Researcher: This site on a transcriptional regulator from Bacilli mixes acidic and basic side chains with exposed loop backbone. How does an antibody Fv compensate such a polar surface for the water it displaces?

The target is: MNETTLCPRLAKAMDLIGKRWTGLILYQLLDGSQRFNEIESALPVSGRLLSERLKELEKEGLVERKVYSEVPVRVEYSLTEKGRALEGAIRNIESWATNWL

The starting design is: VH: DVQLQESGPSLVKPSQTLSLTCSVTGDSVTIMPWSWIRKFPGNRLEYMGYVSSKGNTNYNPSLKSRISITRDTSKNQYYLDLNSVTTEDTATYYCANRPLLYWGQGTLVTVSA VL: DIVLTQSPATLSVTPGNSVSLSCRASQSIKDHLHWYQQKSHESPRLLIKYVSTLESGIPSRFSGSGSGTDFTLSINSVETEDFGMYFCQQSYESLKTFGGGTKLEIK

Backbone model:
């Protein structure tokens, strides 16, 4: 796509953050490390879609997935430093939504 | 602005249930998970657990047989019930949001005969 | 459980001097370490999140450093309002835990 007025990095960021539930998952993870069921219980998202979004976020380097050898296996997710760098943007969207929606 | 206020009895007898209320202004209990934390004499802090926006709970394993955290969305209130208390449960009890950024003022609960 | 050990338990300082408070984790928590201040008769107040990021409204005389298992809170030129308890807290695992605290008191 050749868009001379569109910043490619901004376009990629908007494509990533604009996917359904992605912004709210990042928002949820600002609280610190969480298990899958903790994230799922906090959001009206299906487990399958949550799994897909977390895999995408891990691939993009925004989320770290930690696996603990327990019975049953415990998996926890947290934001990476790259993911936490989005906190200001997410907080500004939250503020805007509170004031205007 | 979010403000939290703990309320409930300051004295509870051993073997009874400790029951506290956290009242929240400026936000809805249905949107945000809310936690209970306690500070023992000697300044040790213990995270007790939280209730999620869907009403699901996650408790500190050391308390899970005795603790219940519930919410009433119509009143913007969170409740802590701790069963079968002993003098070891004497502490200042705080409610807070899950990231532990907004805290209530705390309420001292003494467990004694 | 991740145990956080704070030292010293009490630290006496003359206002104007600088101090460092230690927090050691029982296992690596990477950079998932946060610092709270609690003054007498007040609720805990978040000072620093993720080792070194100052929370909004916190004076720049506070700073944090470390990674893995060893973390430090530094207060440059302690002021009289800084006296009180300081706690570290980890969010590396979903079960949050706190250190035992360091009491900062006037010398």

Modeller: All the structures and outcomes here are computed predictions, judged at the interface, and none is measured. Numbering is sequential along each chain. Antibody residues are marked VH or VL, and unmarked residues are the target's.

Researcher: Do VH p.Ser52Arg and VL p.Lys30Trp together push predicted affinity up or down?

Modeller: Down, sharply. VH Ser52 rests against Ser41, and VL Lys30 forms a salt bridge with Glu64. The variant has no reliable pose, so crowding and a lost charge pair are only possible causes.

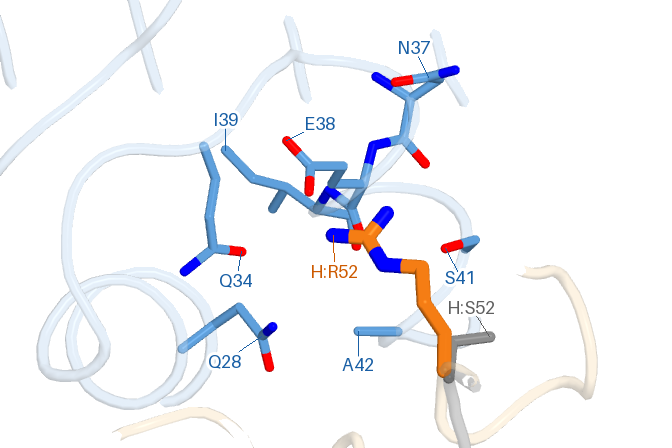
VH p.Ser52Arg is overlaid on the earlier pose near Glu38, Ser41 and Ala42, with the old side chain gray, the new one orange and target residues blue. Each close-up shows one of several predicted models, with close polar atoms joined by dashes; the text follows the consensus of the predictions, so the two can differ.

Researcher: Is the VL p.His32Asp variant predicted to bind worse?

Modeller: Yes, worse. VL His32 only grazes Ser78, Leu79 and Arg84. An acid might seem to suit that arginine, but the variant cannot be placed with confidence, and such faint contacts don't explain the loss.

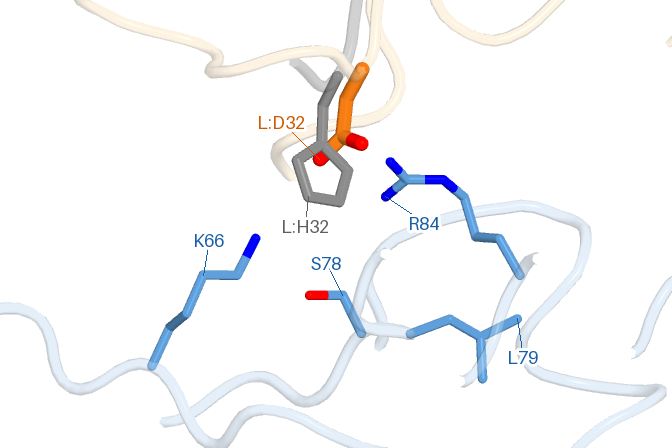
VL p.His32Asp is shown with Lys66, Ser78, Leu79 and Arg84.

Researcher: Say we engineer in VL p.Tyr50Val and VL p.Ser91Tyr. Predicted gain, loss, or no real change?

Modeller: A large loss, with the pose uncertain. VL Tyr50 lies against Arg84, and VL Ser91 hydrogen-bonds to Ser33, backbone to backbone. Valine may offer the arginine too little surface, or tyrosine may crowd the loop.

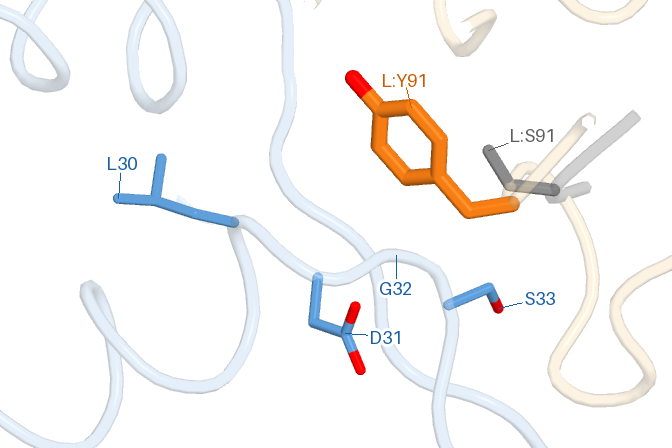
VL p.Ser91Tyr is shown with Leu30, Asp31, Gly32 and Ser33.

Researcher: Does VH p.Ser52Ala gain or lose predicted affinity against the best design so far?

Modeller: Neither, so we keep the starting design. The serine sits against Ser41, while alanine just brushes Ser41 and Ala42. The hydroxyl apparently contributes little.

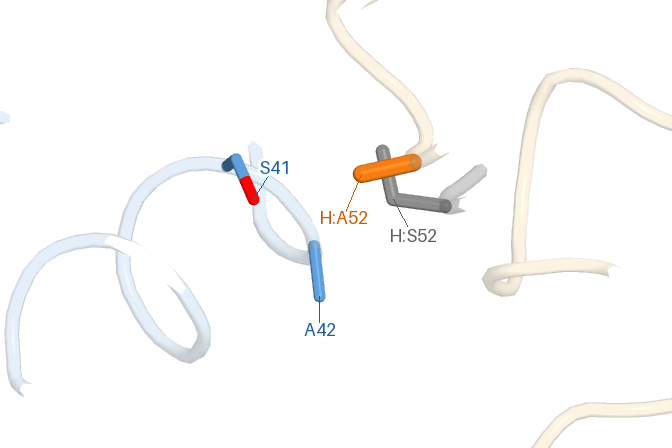
VH p.Ser52Ala is shown with Ser41 and Ala42.

Researcher: Which way do VH p.Lys54Arg and VH p.Asn58Thr move predicted affinity?

Modeller: Up, and both are carried forward. VH Lys54 hydrogen-bonds to the backbone of Glu40 and Leu43. Arginine bonds to that of Ser41 and lies along Ala42, Leu43 and Pro44. VH Thr58 gives up asparagine's hydrogen bond to Glu38, and bonds from VH Ser53 and VL Ser94 also drop out. Arginine's broad, flat end may compensate, but neither mutation is isolated.

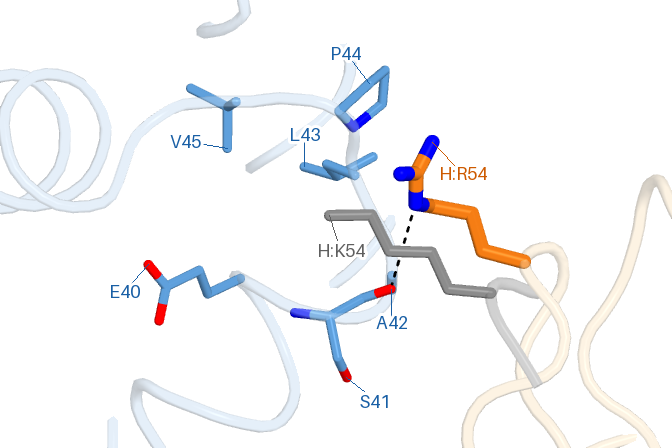
VH p.Lys54Arg is shown with the target stretch from Glu40 to Val45.

Researcher: Should we expect worse binding with VH p.Pro33Asn and VL p.Ser91Asn?

Modeller: No, better, making this the best design so far. VH Pro33 hardly reaches Asp31, whereas asparagine hydrogen-bonds to it. VL Asn91 keeps the bonds to Ser33 and adds contact with Gly32. Small amides seem to suit this polar stretch, though either could account for the gain.

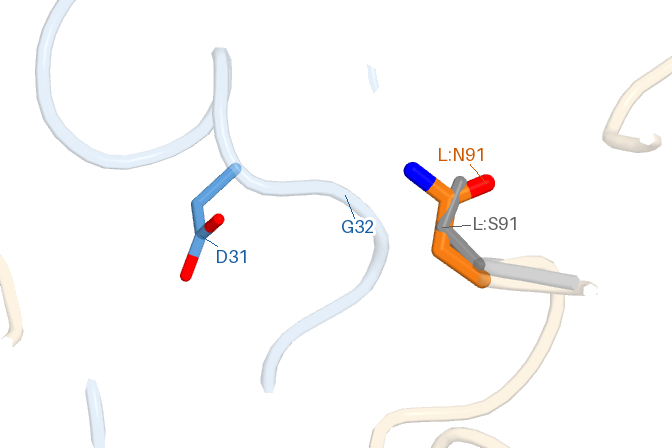
VL p.Ser91Asn is shown with Asp31 and Gly32.

Researcher: Suppose we introduce VH p.Ser53Asp and VL p.Tyr92Trp. What is the predicted effect?

Modeller: A loss. In the best design so far, VH Ser53 again bonds to the Ala42 backbone, but aspartate finds no lasting partner. VH Thr58 also loses its contact with Glu38. VL Trp92 keeps tyrosine's interactions with Ser33 and Lys66, so I suspect the aspartate, which cannot donate a hydrogen bond to a carbonyl.

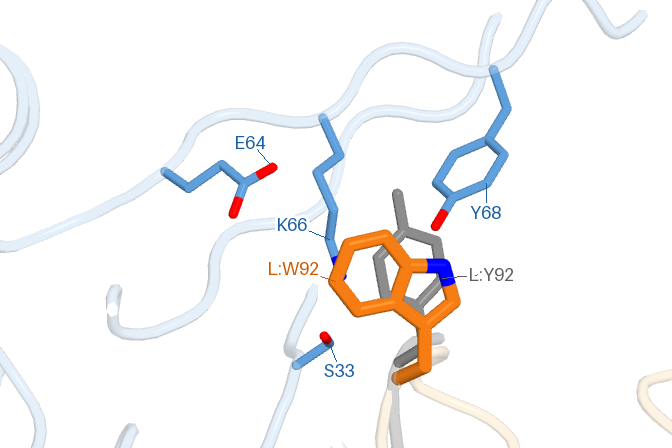
VL p.Tyr92Trp is shown with Ser33, Glu64, Lys66 and Tyr68.

Researcher: Does a candidate with VH p.Ser53Asp and VL p.Tyr50Gln gain or lose predicted affinity?

Modeller: It loses heavily and has no dependable pose. Both the Ala42 backbone bond and the ring against Arg84 are at stake. Each replacement of VL Tyr50 accompanies a large loss, suggesting that the ring matters, but neither comes alone.

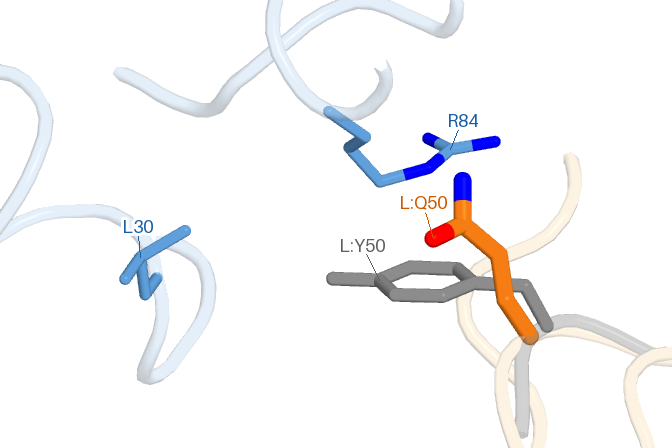
VL p.Tyr50Gln is overlaid on the earlier pose near Leu30 and Arg84.

Researcher: Does VH p.Pro99Ala send predicted affinity up or down?

Modeller: Neither, it seems, so proline stays. Its ring leans on Asp31, and alanine makes lighter contact. That packing appears dispensable.

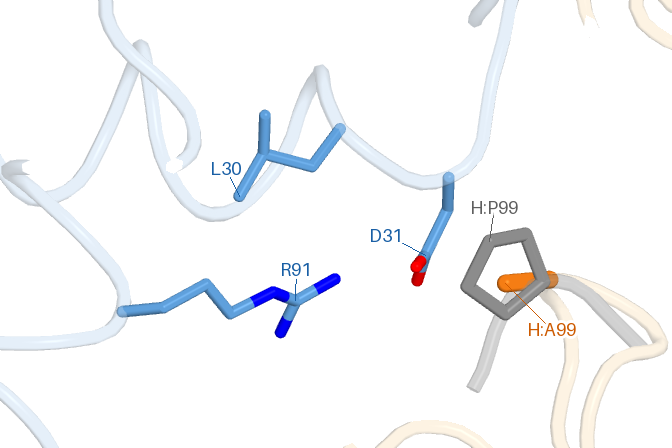
VH p.Pro99Ala is shown with Leu30, Asp31 and Arg91.

Researcher: Is VH p.Pro99Ala combined with VL p.His32Glu predicted to bind worse?

Modeller: Yes, far worse. VH Ala99 still meets Asp31. Replacing the lightly engaged histidine, VL Glu32 pairs with Lys66 but approaches the like-charged Glu64. Some contacts appear elsewhere, while VH Arg54 and VL Asn91 lose hydrogen bonds. Since alanine alone is neutral and aspartate at VL 32 also loses, the acid is the likely cause.

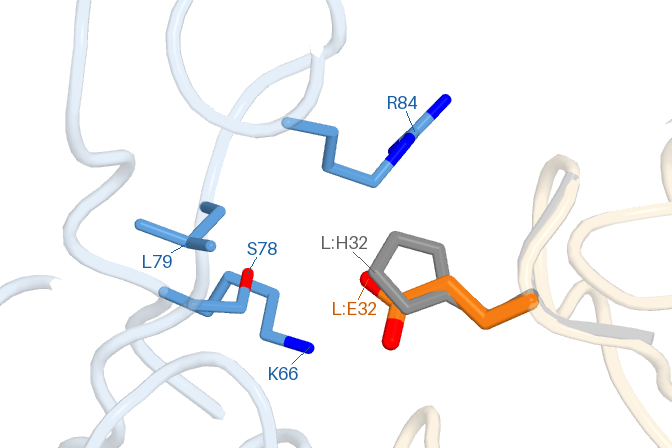
VL p.His32Glu is shown with Lys66, Ser78, Leu79 and Arg84.

Researcher: Say we make VL p.Lys30Leu and VL p.Glu93Ser. Gain, loss, or no real change in modelled binding?

Modeller: Loss. VL Lys30 pairs with Glu64, and VL Glu93 pairs with Arg74 while resting on Tyr68. The neutral replacements only skim the target. The missing salt bridges probably explain it, in unknown shares.

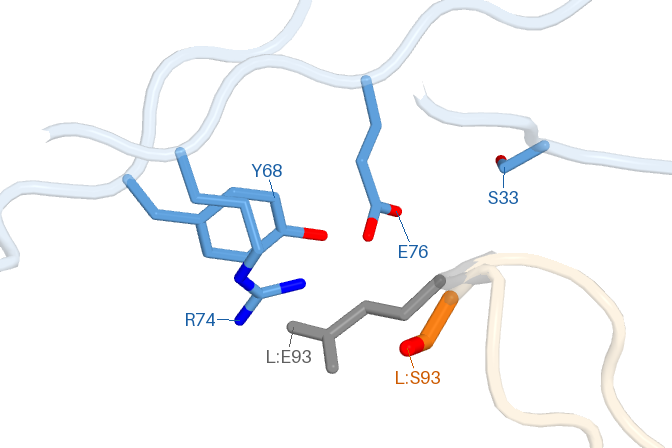
VL p.Glu93Ser is shown with Ser33, Tyr68, Arg74 and Glu76.

Researcher: How does VH p.Ser52Asn compare with the best design so far in predicted affinity?

Modeller: It gains, and we keep it. The serine now simply rests against Ala42. Asparagine retains that contact and hydrogen-bonds to the side chain and backbone of Ser41. VH Asn56 gains a bond to that backbone too, though VH Pro99 slips from Asp31. The amide plausibly reaches partners that serine and alanine cannot, without arginine's bulk.

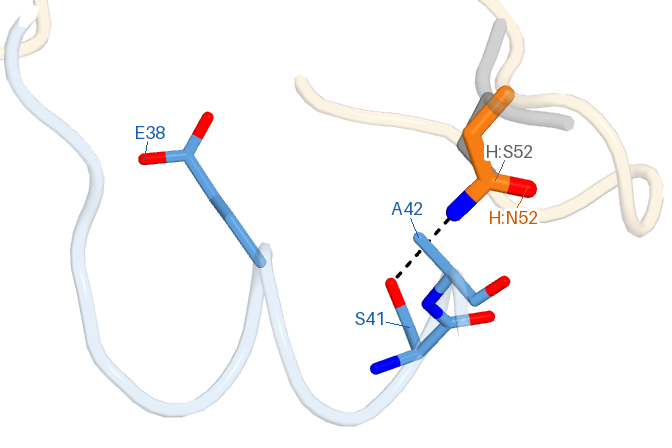
VH p.Ser52Asn is shown with Glu38, Ser41 and Ala42.

Researcher: What's your view of VH p.Arg54Glu with VL p.Ser94Gly: predicted affinity up or down?

Modeller: Far down, with no trustworthy pose. VH Arg54 covers Ala42 through Pro44 and bonds to the Leu43 backbone, while VL Ser94 bonds to Glu38 and, through its backbone, Glu76. Glutamate would suit backbone carbonyls poorly and glycine lacks a hydroxyl, so either could be responsible.

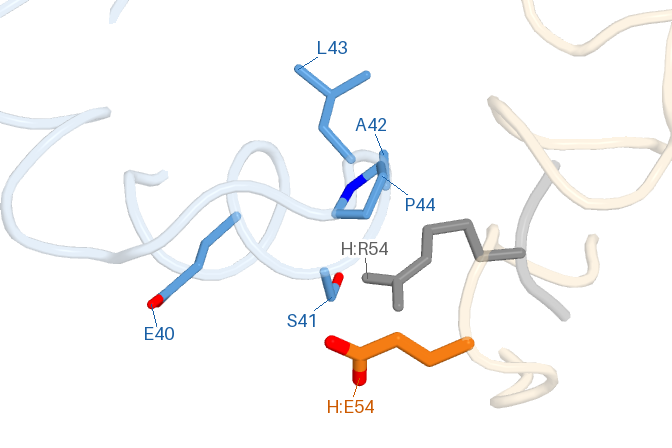
VH p.Arg54Glu is shown with the target stretch from Glu40 to Pro44.

Researcher: Is VH p.Ile31Ser expected to bind worse?

Modeller: No, about equally, and it isn't adopted. Isoleucine scarcely reaches Tyr27, and serine makes no consistent contact, so the position looks peripheral.

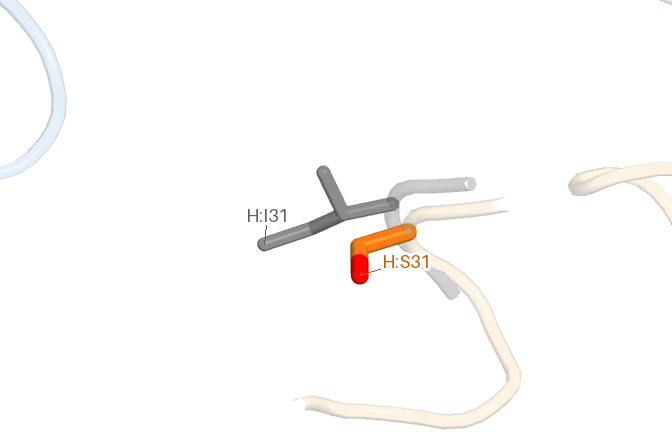
VH p.Ile31Ser is shown with no target residue near enough to draw.

Researcher: Say we put in VH p.Pro99Thr. What does the prediction show?

Modeller: No real change, so proline remains. Threonine sits closer against Asp31, and VH Asn33 regains a hydrogen bond to it. However, VH Arg98 and VL Lys96 lose their salt bridges to that aspartate, so the changes may cancel.

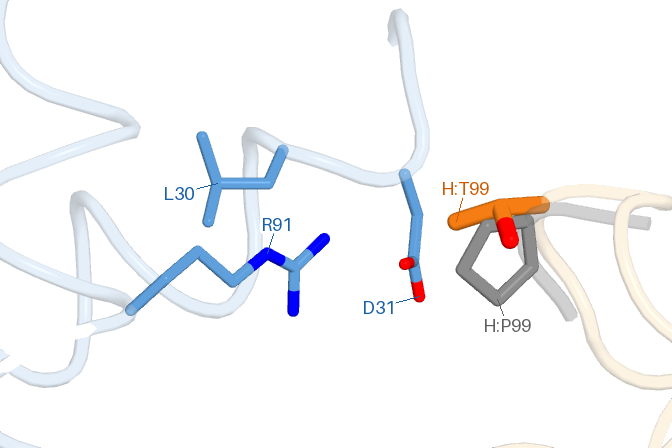
VH p.Pro99Thr is shown with Leu30, Asp31 and Arg91.

Researcher: Do VH p.Arg98Glu and VL p.Tyr92Gln gain or lose predicted affinity?

Modeller: They lose a great deal. VH Arg98 bridges Asp31 and Glu38, whereas glutamate puts like charge beside Asp31. VL Gln92 keeps its backbone bonds and trades packing against Lys66 for a hydrogen bond to Tyr68. Other contacts shift both ways. Charge reversal is the likelier cause, though it isn't isolated.

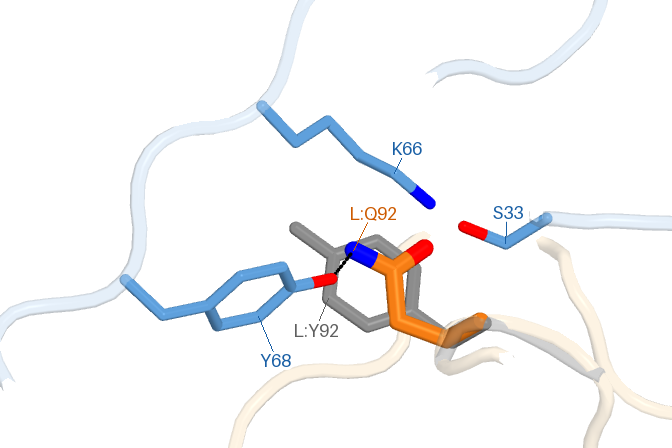
VL p.Tyr92Gln is shown with Ser33, Lys66 and Tyr68.

Researcher: Which design is best overall?

Modeller: The one combining VH p.Pro33Asn, p.Ser52Asn, p.Lys54Arg and p.Asn58Thr with VL p.Ser91Asn. It is predicted to bind far better than the start, with a confidently modelled interface.

Its sequence is: VH: DVQLQESGPSLVKPSQTLSLTCSVTGDSVTIMNWSWIRKFPGNRLEYMGYVNSRGNTTYNPSLKSRISITRDTSKNQYYLDLNSVTTEDTATYYCANRPLLYWGQGTLVTVSA VL: DIVLTQSPATLSVTPGNSVSLSCRASQSIKDHLHWYQQKSHESPRLLIKYVSTLESGIPSRFSGSGSGTDFTLSINSVETEDFGMYFCQQNYESLKTFGGGTKLEIK

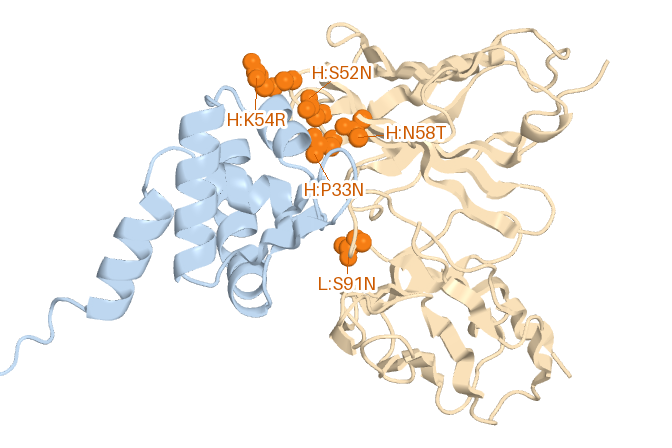
The whole final complex shows the target in pale blue, the binder in pale orange and the side chains that differ from the start as orange spheres.

Researcher: What does this target want from a binder?

Modeller: The predictions favor matched charges: VH Arg98 for Asp31 and Glu38, VL Lys96 for Asp31, VL Lys30 for Glu64, and VL Glu93 for Arg74. VL Asp31 and VL Lys49 also pair with Arg84 and Glu87, though neither is varied here.

They favor hydrogen-bond donors along Ser41 to Pro44, with VH Asn52 the clearest case and VH Arg54 adding broad contact. The Asp31 to Ser33 stretch appears to suit a compact amide at VL 91, and Arg84 an aromatic ring at VL 50. VH 31 and VH 99 tolerate the small replacements tried.

They disfavor an acid at VL 32. On evidence from paired mutations only, they also disfavor acids at VH 53, 54 and 98, bulky residues at VH 52 and VL 91, and removal of existing salt bridges.